# Reshaping a minibinder against GAH_00692

Our target is GAH_00692, a UPF0235 protein from Geoglobus, or possibly one domain of it. The site spans two helices and a neighboring strand, mixing hydrophobic side chains with glutamates.

Here is the target: MGARVRVHVTPKSKRSEVAGYDEWKKAIIVRVRAPPEGGKANREVEQLLSEFFGTSVEIVSGHRSRDKVVEIKGMSEEEVYAWVKGV

And here is our starting binder, 93 residues long: GEKYKLLIMLSDGKLRVGLFERTENGLIPIRAVVIPVSKLSEEERKILSEFKKYKSFIIKLGEKKVESIEFKDEKVVDVLKRLLEEKKKELEQ

In silico complex, binder last:
């Protein structure tokens, strides 16, 4: 079980990085190197966020959209937001 | 800010520790580990106390708290990476 949270993805970026939390979008903003099409951007998002949180992260919706929902294993929503906002 | 960040969160009986490299636009994760508080050794608790000296942190069991330590010393990064990876492997047993 894990929290489900929104993520906005910027593809074709210089680095694979977490940019922060956007209060307007109510989403974690991430940048990935891969282009938006194919599966590479999705795998990069899951890997980046798994490393960022230290736990398994999977995309559960929005596979073909820059606006996605991910599930973060072993964290509540409050813990996720506290972690992201702590950076 | 400084080039590196160590983020520490105590919540729900777990200590989450993340080591990051800061860029102009975000954070690149270097290492992260989640440690049940029951699995912290006495030495590991002393290490956490040393970070409190530099940042005046207060870490209380059972209280939700997120703290960060920013630094630029690359030797500190190397030590932290090694310690976090060793703990991750220990927990996977």
């Amino acid at each position: 079980m894990g929290a489900r949270v929104r993520v906005h993805v910027t593809p074709k970026s210089k680095r694979s990085e977490v940019a922060g939390y956007d209060e307007w979008k109510k989403a974690i903003i991430v940048r990935v190197r891969a282009p938006p099409e194919g599966g590479k951007a999705n795998r990069e998002v899951e890997q980046l966020l798994s490393e960022f949180f230290g736990t398994s992260v999977e995309i559960v919706s929005g596979h073909r959209s820059r606006d996605k929902v991910v599930e973060i294993k072993g964290m509540s929503e409050e813990e996720v937001y506290a972690w992201v906002k702590g950076v | 800010g400084e080039k590196y960040k160590l983020l520490i969160m105590l919540s729900d009986g777990k200590l989450r520790v993340g080591l990051f490299e800061r860029t102009e636009n975000g954070l690149i994760p270097i290492r992260a580990v989640v440690i049940p508080v029951s699995k912290l050794s006495e030495e590991e608790r002393k290490i956490l106390s040393e970070f409190k000296k530099y940042k005046s942190f207060i870490i209380k069991l059972g209280e939700k708290k997120v703290e960060s330590i920013e630094f630029k010393d690359e030797k500190v990064v190397d030590v932290l990476k090694r310690l976090l990876e060793e703990k991750k492997k220990e927990l996977e047993q």

Every structure and outcome here is a computed prediction, untested by experiment. Each round alters the baseline, our best design so far. Substituted residues belong to the binder; the residues they touch belong to the target.

## F71K/V79L

We begin with Phe71 and Val79, neither in steady contact with the target. The variant is predicted to engage far less tightly than the baseline. The replacements make no lasting contact either, so the interface offers no explanation.

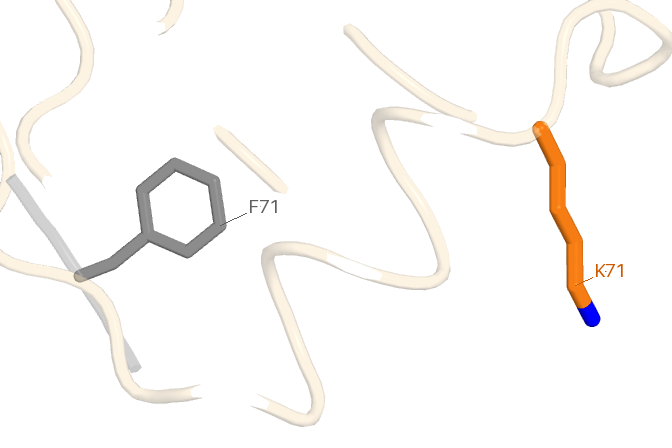
F71K, with no target residue near enough to draw; close-ups show old side chains gray, new ones orange and target residues blue. Only one of the repeated predictions is pictured each time, with dashes for its possible hydrogen bonds; the description keeps to bonds found in a majority of the models.

## L7V/V66I

Leu7 rests on the target's Trp83 and Gly86, and Val66 on Ala82. Modelled binding is much weaker. Val7 keeps both partners, but Ile66 loses Ala82 and the binder shifts, suggesting that this helix face is sensitive to side-chain shape.

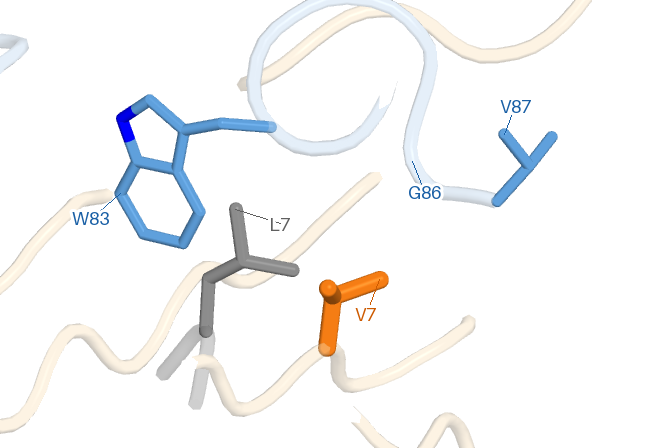
L7V beside target Trp83, Gly86 and Val87.

## L7M/A32S

Leu7 again, on Trp83 and Gly86, now with Ala32, which grazes the target from Glu51 to Gly54. The prediction improves, and this becomes our baseline. Met7 retains its partners, while Ser32 hydrogen-bonds to the backbone of Glu51 and Gly54. A small hydroxyl plausibly suits that exposed helix end, though either substitution could be responsible.

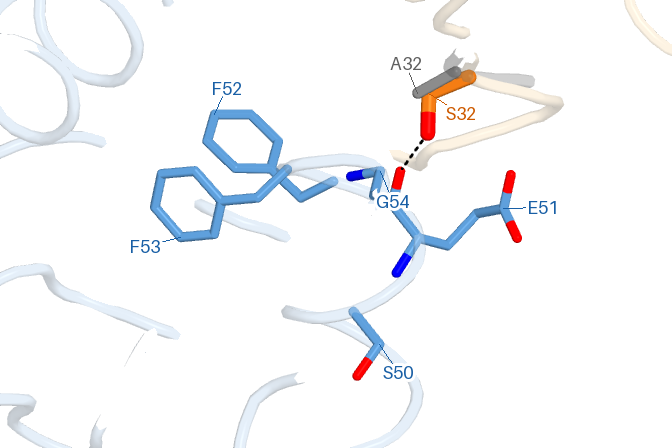
A32S beside target Ser50 through Gly54.

## F20N/V34H

Phe20 lies against the target's Phe52 and Trp83, and Val34 against Gly54. We get about as good a predicted binder as the baseline, which stays. Asn20 only brushes Phe52, but His34 hydrogen-bonds to the Phe53 backbone and touches Gly54, Thr55 and Met75. Gain may offset loss.

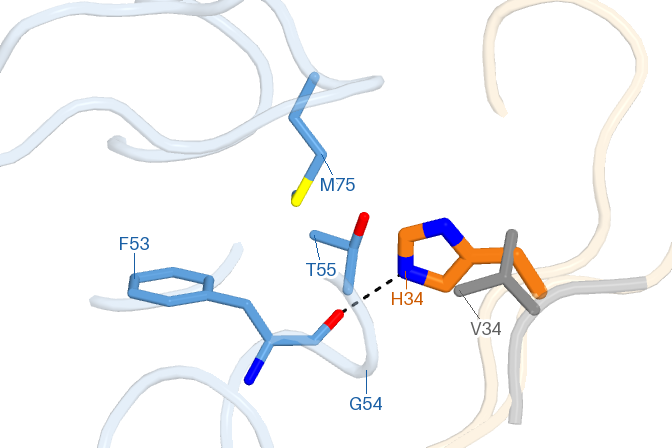
V34H with target Phe53, Gly54, Thr55 and Met75.

## R22L/P29K

Arg22 skims the target's Val87, while Pro29 nestles among Leu48, Glu51 and Phe52. This pair is expected to hold far less tightly. No reliable pose emerges; perhaps a long, charged lysine fits poorly on that largely hydrophobic patch.

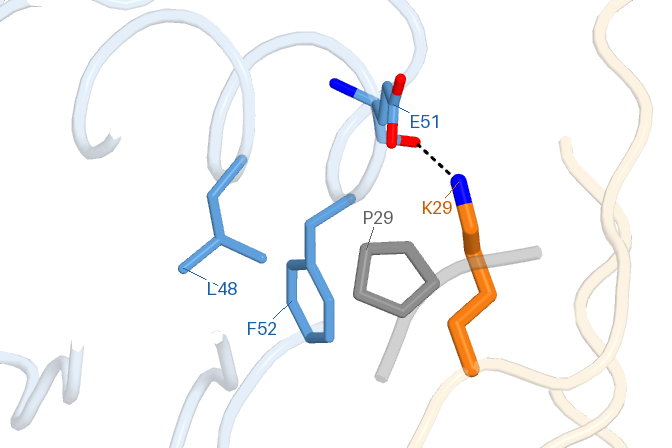
P29K with target Leu48, Glu51 and Phe52.

## F20S/V66F

Both Phe20 and Val66 now touch the target's Trp83, and Phe20 also meets Phe52. Computed binding weakens. Neither replacement keeps steady contact, so the likely cost is lost hydrophobic packing.

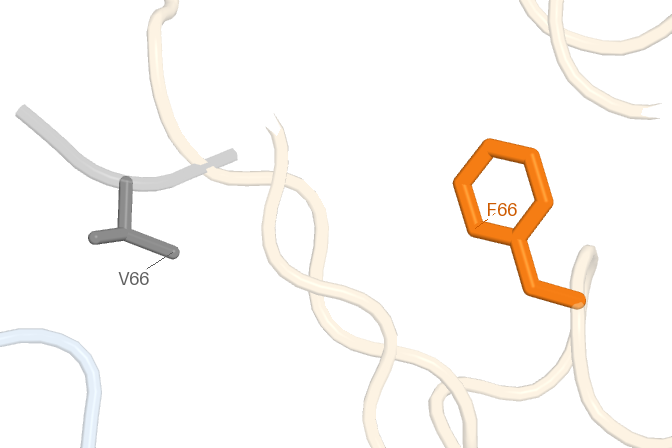
V66F, with the old binder overlaid on the new pose and no target residue near enough to draw.

## F20L/L27I

Phe20 covers the target's Phe52 and Trp83; Leu27 touches Val87 and pairs backbone to backbone with Val18. Against the baseline, the prediction is worse. Ile27 preserves those contacts, but Leu20 misses Trp83, perhaps lacking the ring's reach.

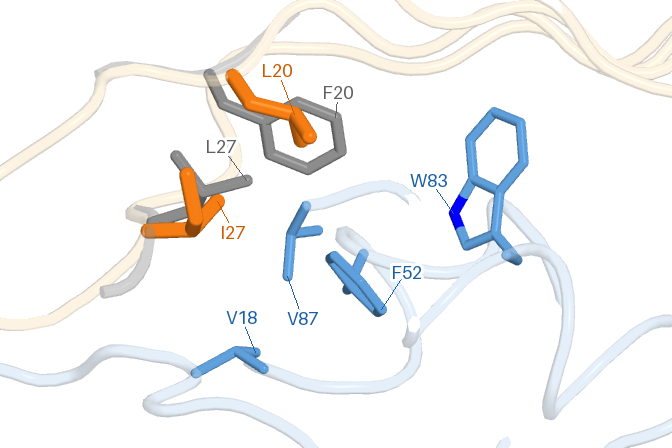
F20L/L27I with target Val18, Phe52, Trp83 and Val87.

## I28L/K64R

Ile28 leans on the target's Arg15, and Lys64 on Glu78 and Glu79. The variant is a comparable binder in the model, so we keep the baseline. Arg64 forms a salt bridge with Glu79 but leaves Glu78, and Leu28 loosens from Arg15. The changes may cancel.

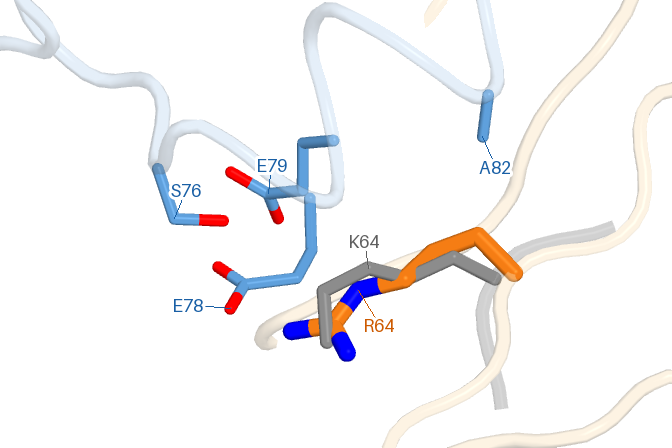
K64R near target Glu78, Glu79 and Ala82.

## R16Y/L27E

Arg16 hydrogen-bonds to the target's Phe53 backbone and lies on Met75 and Trp83; Leu27 meets Val18 and Val87. Predicted engagement is about as tight as before, and the baseline stands. Tyr16 keeps the packing and hydrogen-bonds to Glu79 instead. Glu27 retains both contacts, understandably for Val18, since that bond uses only backbone atoms.

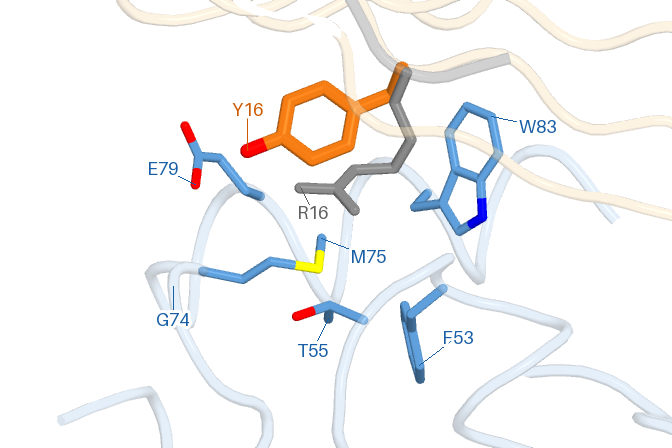
R16Y with target Phe53, Met75, Glu79 and Trp83.

## F20L/P29E

Phe20 and Pro29 share the target's Phe52, with Phe20 also on Trp83 and Pro29 on Leu48 and Glu51. Modelled binding falls sharply, and no dependable pose remains. Leu20 accompanied a milder loss earlier, so suspicion falls on Glu29, a negative charge placed near Glu51.

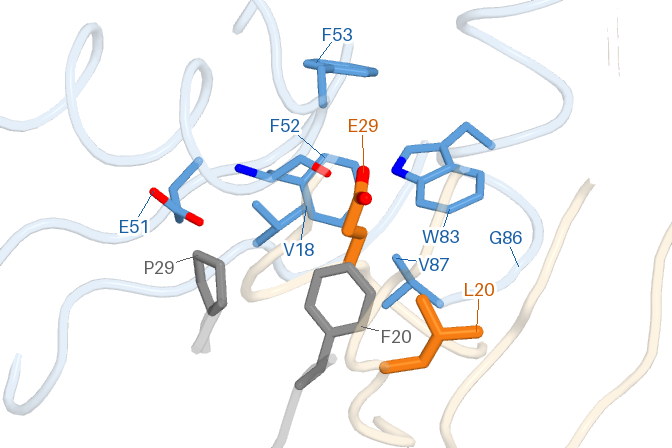
F20L/P29E overlaid on the earlier pose, with target Glu51, Phe52 and Trp83.

## M7F/K64F

Met7 sits on the target's Trp83 and Gly86, and Lys64 on Glu78 and Glu79. The prediction comes out worse. Both phenylalanines keep those partners, and Phe64 adds Ala82, so the contacts leave this loss unexplained.

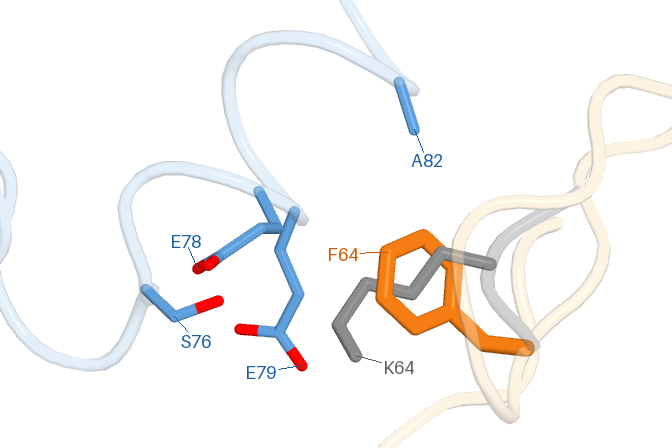
K64F near target Glu78, Glu79 and Ala82.

## G26F/P29W

Gly26 lightly touches the target's Glu17, Val18 and Ala19; Pro29 occupies the Leu48, Glu51 and Phe52 patch. Here we have a far poorer predicted binder. Phe26 reaches Ala19 and Trp29 keeps the patch, but binder Leu27 loses its backbone bond to Val18, and binder Thr23 its bond to Glu17. Added bulk may pry the strands apart.

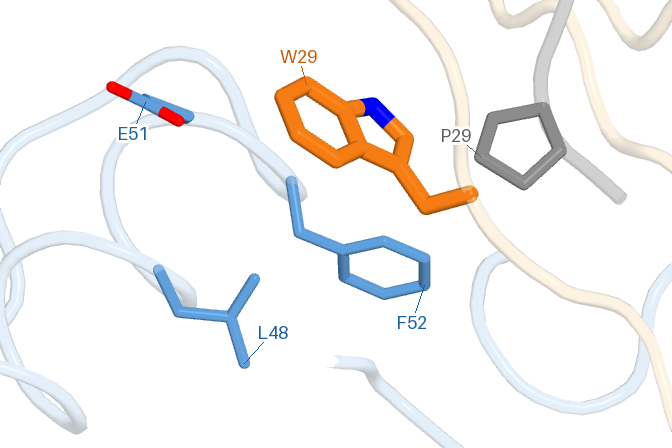
P29W with target Leu48, Glu51 and Phe52, the old binder overlaid on the new pose.

## D12K/K64N

Asp12 sits near the target's like-charged Glu79, while Lys64 touches Glu78 and Glu79. The variant is expected to hold about as tightly, leaving the baseline in place. Both new residues rest against Glu79. Relieving repulsion may compensate for losing the Glu78 contact.

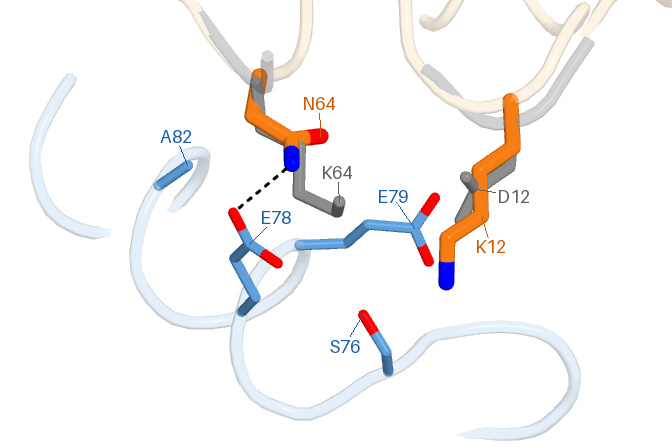
D12K/K64N near target Glu78, Glu79 and Ala82.

## N25T/K64D

Asn25 touches the target's Arg31 and bonds to it through its own backbone; Lys64 lies along Glu78 and Glu79. Computed binding is weaker. Thr25 keeps that bond and adds others to Arg15 and Glu17, but Asp64 disengages, probably repelled by the glutamates.

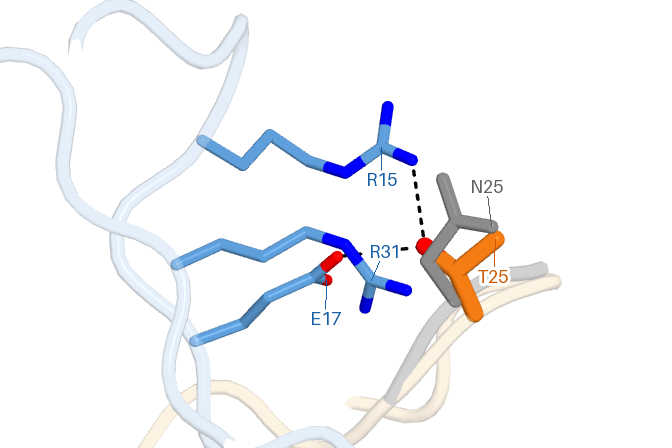
N25T with target Arg15, Glu17 and Arg31.

## V34G/F57S

Val34 rests on the target's Gly54, and Phe57 has no lasting contact. The prediction is better, so we carry both substitutions forward. Gly34 hardly reaches Gly54, and Ser57 stays clear. Elsewhere, binder Ile59 settles onto Lys85 and Gly86, and binder Ser32 trades its Gly54 bond for one to the Phe52 backbone. Trimming bulk may let the sheet reseat.

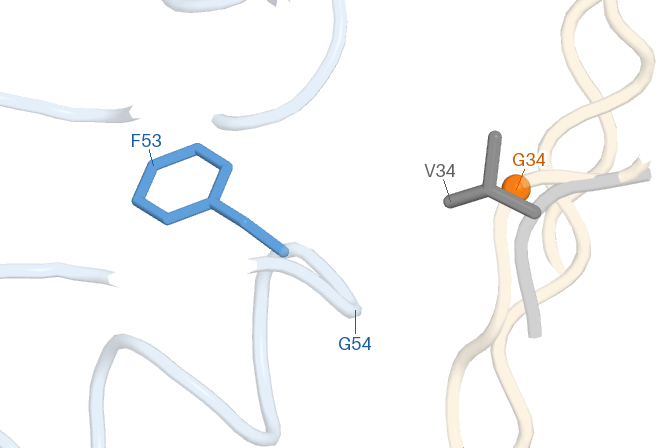
V34G beside target Phe53 and Gly54.

## N25R/I30R

Asn25's backbone bonds to the target's Arg31, and Ile30 just reaches Glu51. This is a much worse binder in the model. Neither arginine finds a steady partner, and the pairing with Val18 disappears. Repulsion from this positively charged part of the target may contribute.

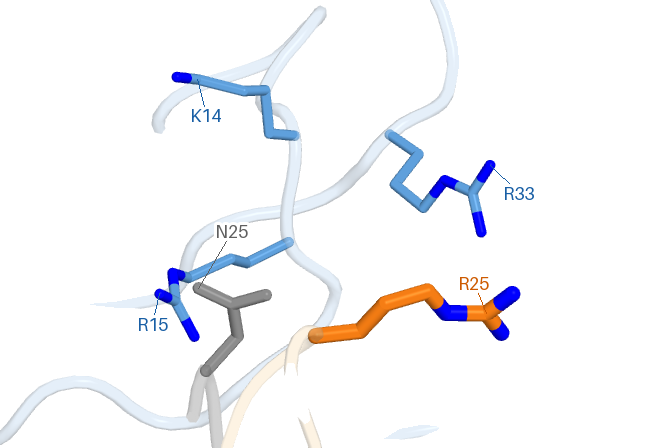
N25R near target Lys14, Arg15 and Arg33, the old binder overlaid on the new pose.

## K5Y/L27I

Lys5 hydrogen-bonds to the target's Gly86 backbone; Leu27 contacts Val18 and Val87. Predicted engagement is far looser. Ile27 keeps its contacts, while Tyr5 loses the bond. Lysine probably suits the carbonyls at this helix end, although Ile27 also featured in an earlier loss.

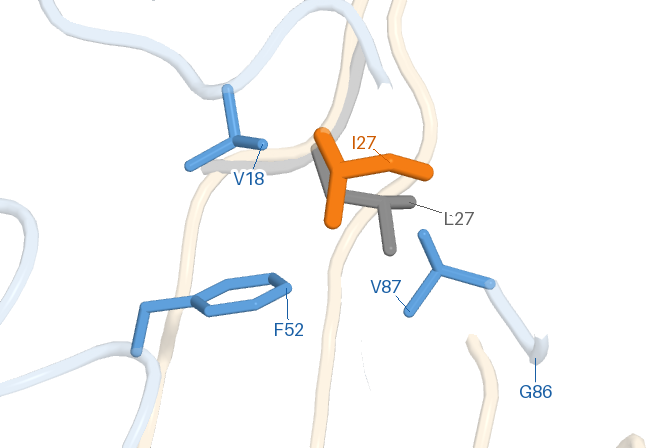
L27I with target Val18, Phe52, Gly86 and Val87.

## I59F/K64S

Ile59 lies on the target's Lys85 and Gly86, and Lys64 on Glu78, Glu79 and Ala82. Modelled binding weakens. Phe59 disengages, Ser64 only grazes Glu79 and Ala82, and binder Leu61 leaves Tyr81 and Ala82. This edge of the sheet seems to lift from the helix.

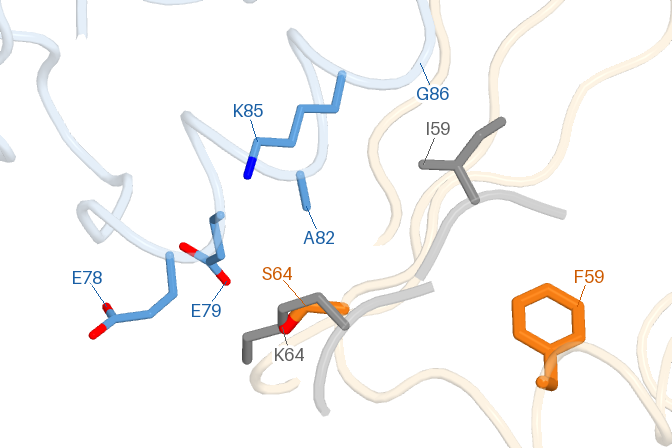
I59F/K64S with target Glu78, Glu79, Ala82, Lys85 and Gly86.

## What this target wants

Our best design carries L7M/A32S/V34G/F57S. It is predicted to bind far better than the start, with a confidently modelled interface.

Its sequence is: GEKYKLMIMLSDGKLRVGLFERTENGLIPIRSVGIPVSKLSEEERKILSEFKKYKSSIIKLGEKKVESIEFKDEKVVDVLKRLLEEKKKELEQ

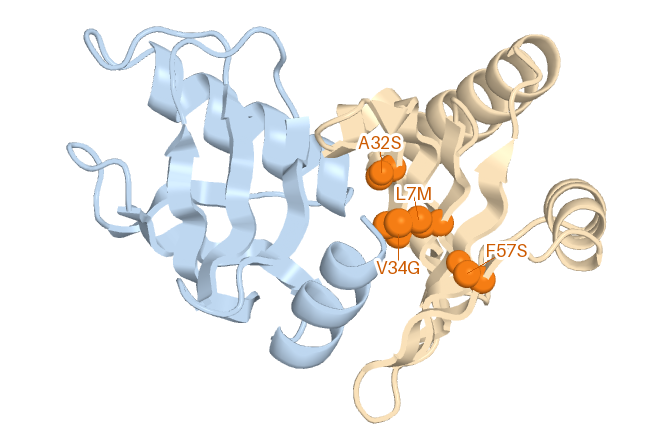
The final complex, target pale blue and binder pale orange, with changed side chains as orange spheres.

Since substitutions came in pairs, individual credit remains an inference. The predictions favor a hydrophobic center: binder Met7, Met9, Phe20 and Val66 around target Trp83, compact Pro29 against Leu48 and Phe52, and Ile59 and Leu61 along the target's last helix. Phe20 gave way without predicted cost only alongside His34.

Around that center, they favor bonds to the target's backbone: Lys5 to Gly86, the small Ser32 to Glu51 and Phe52, and position 27's backbone to Val18. Position 16 accepts arginine or tyrosine, both able to pack and hydrogen-bond. Facing the target's glutamates, binder position 64 accepts lysine, arginine or, alongside Lys12, asparagine. Small residues at 34 and 57 are favored together.

On these predictions, avoid charge or bulk at binder position 29, larger side chains at 59 and 66, aspartate at 64, paired arginines at 25 and 30, and anything that breaks the backbone pairing with target Val18.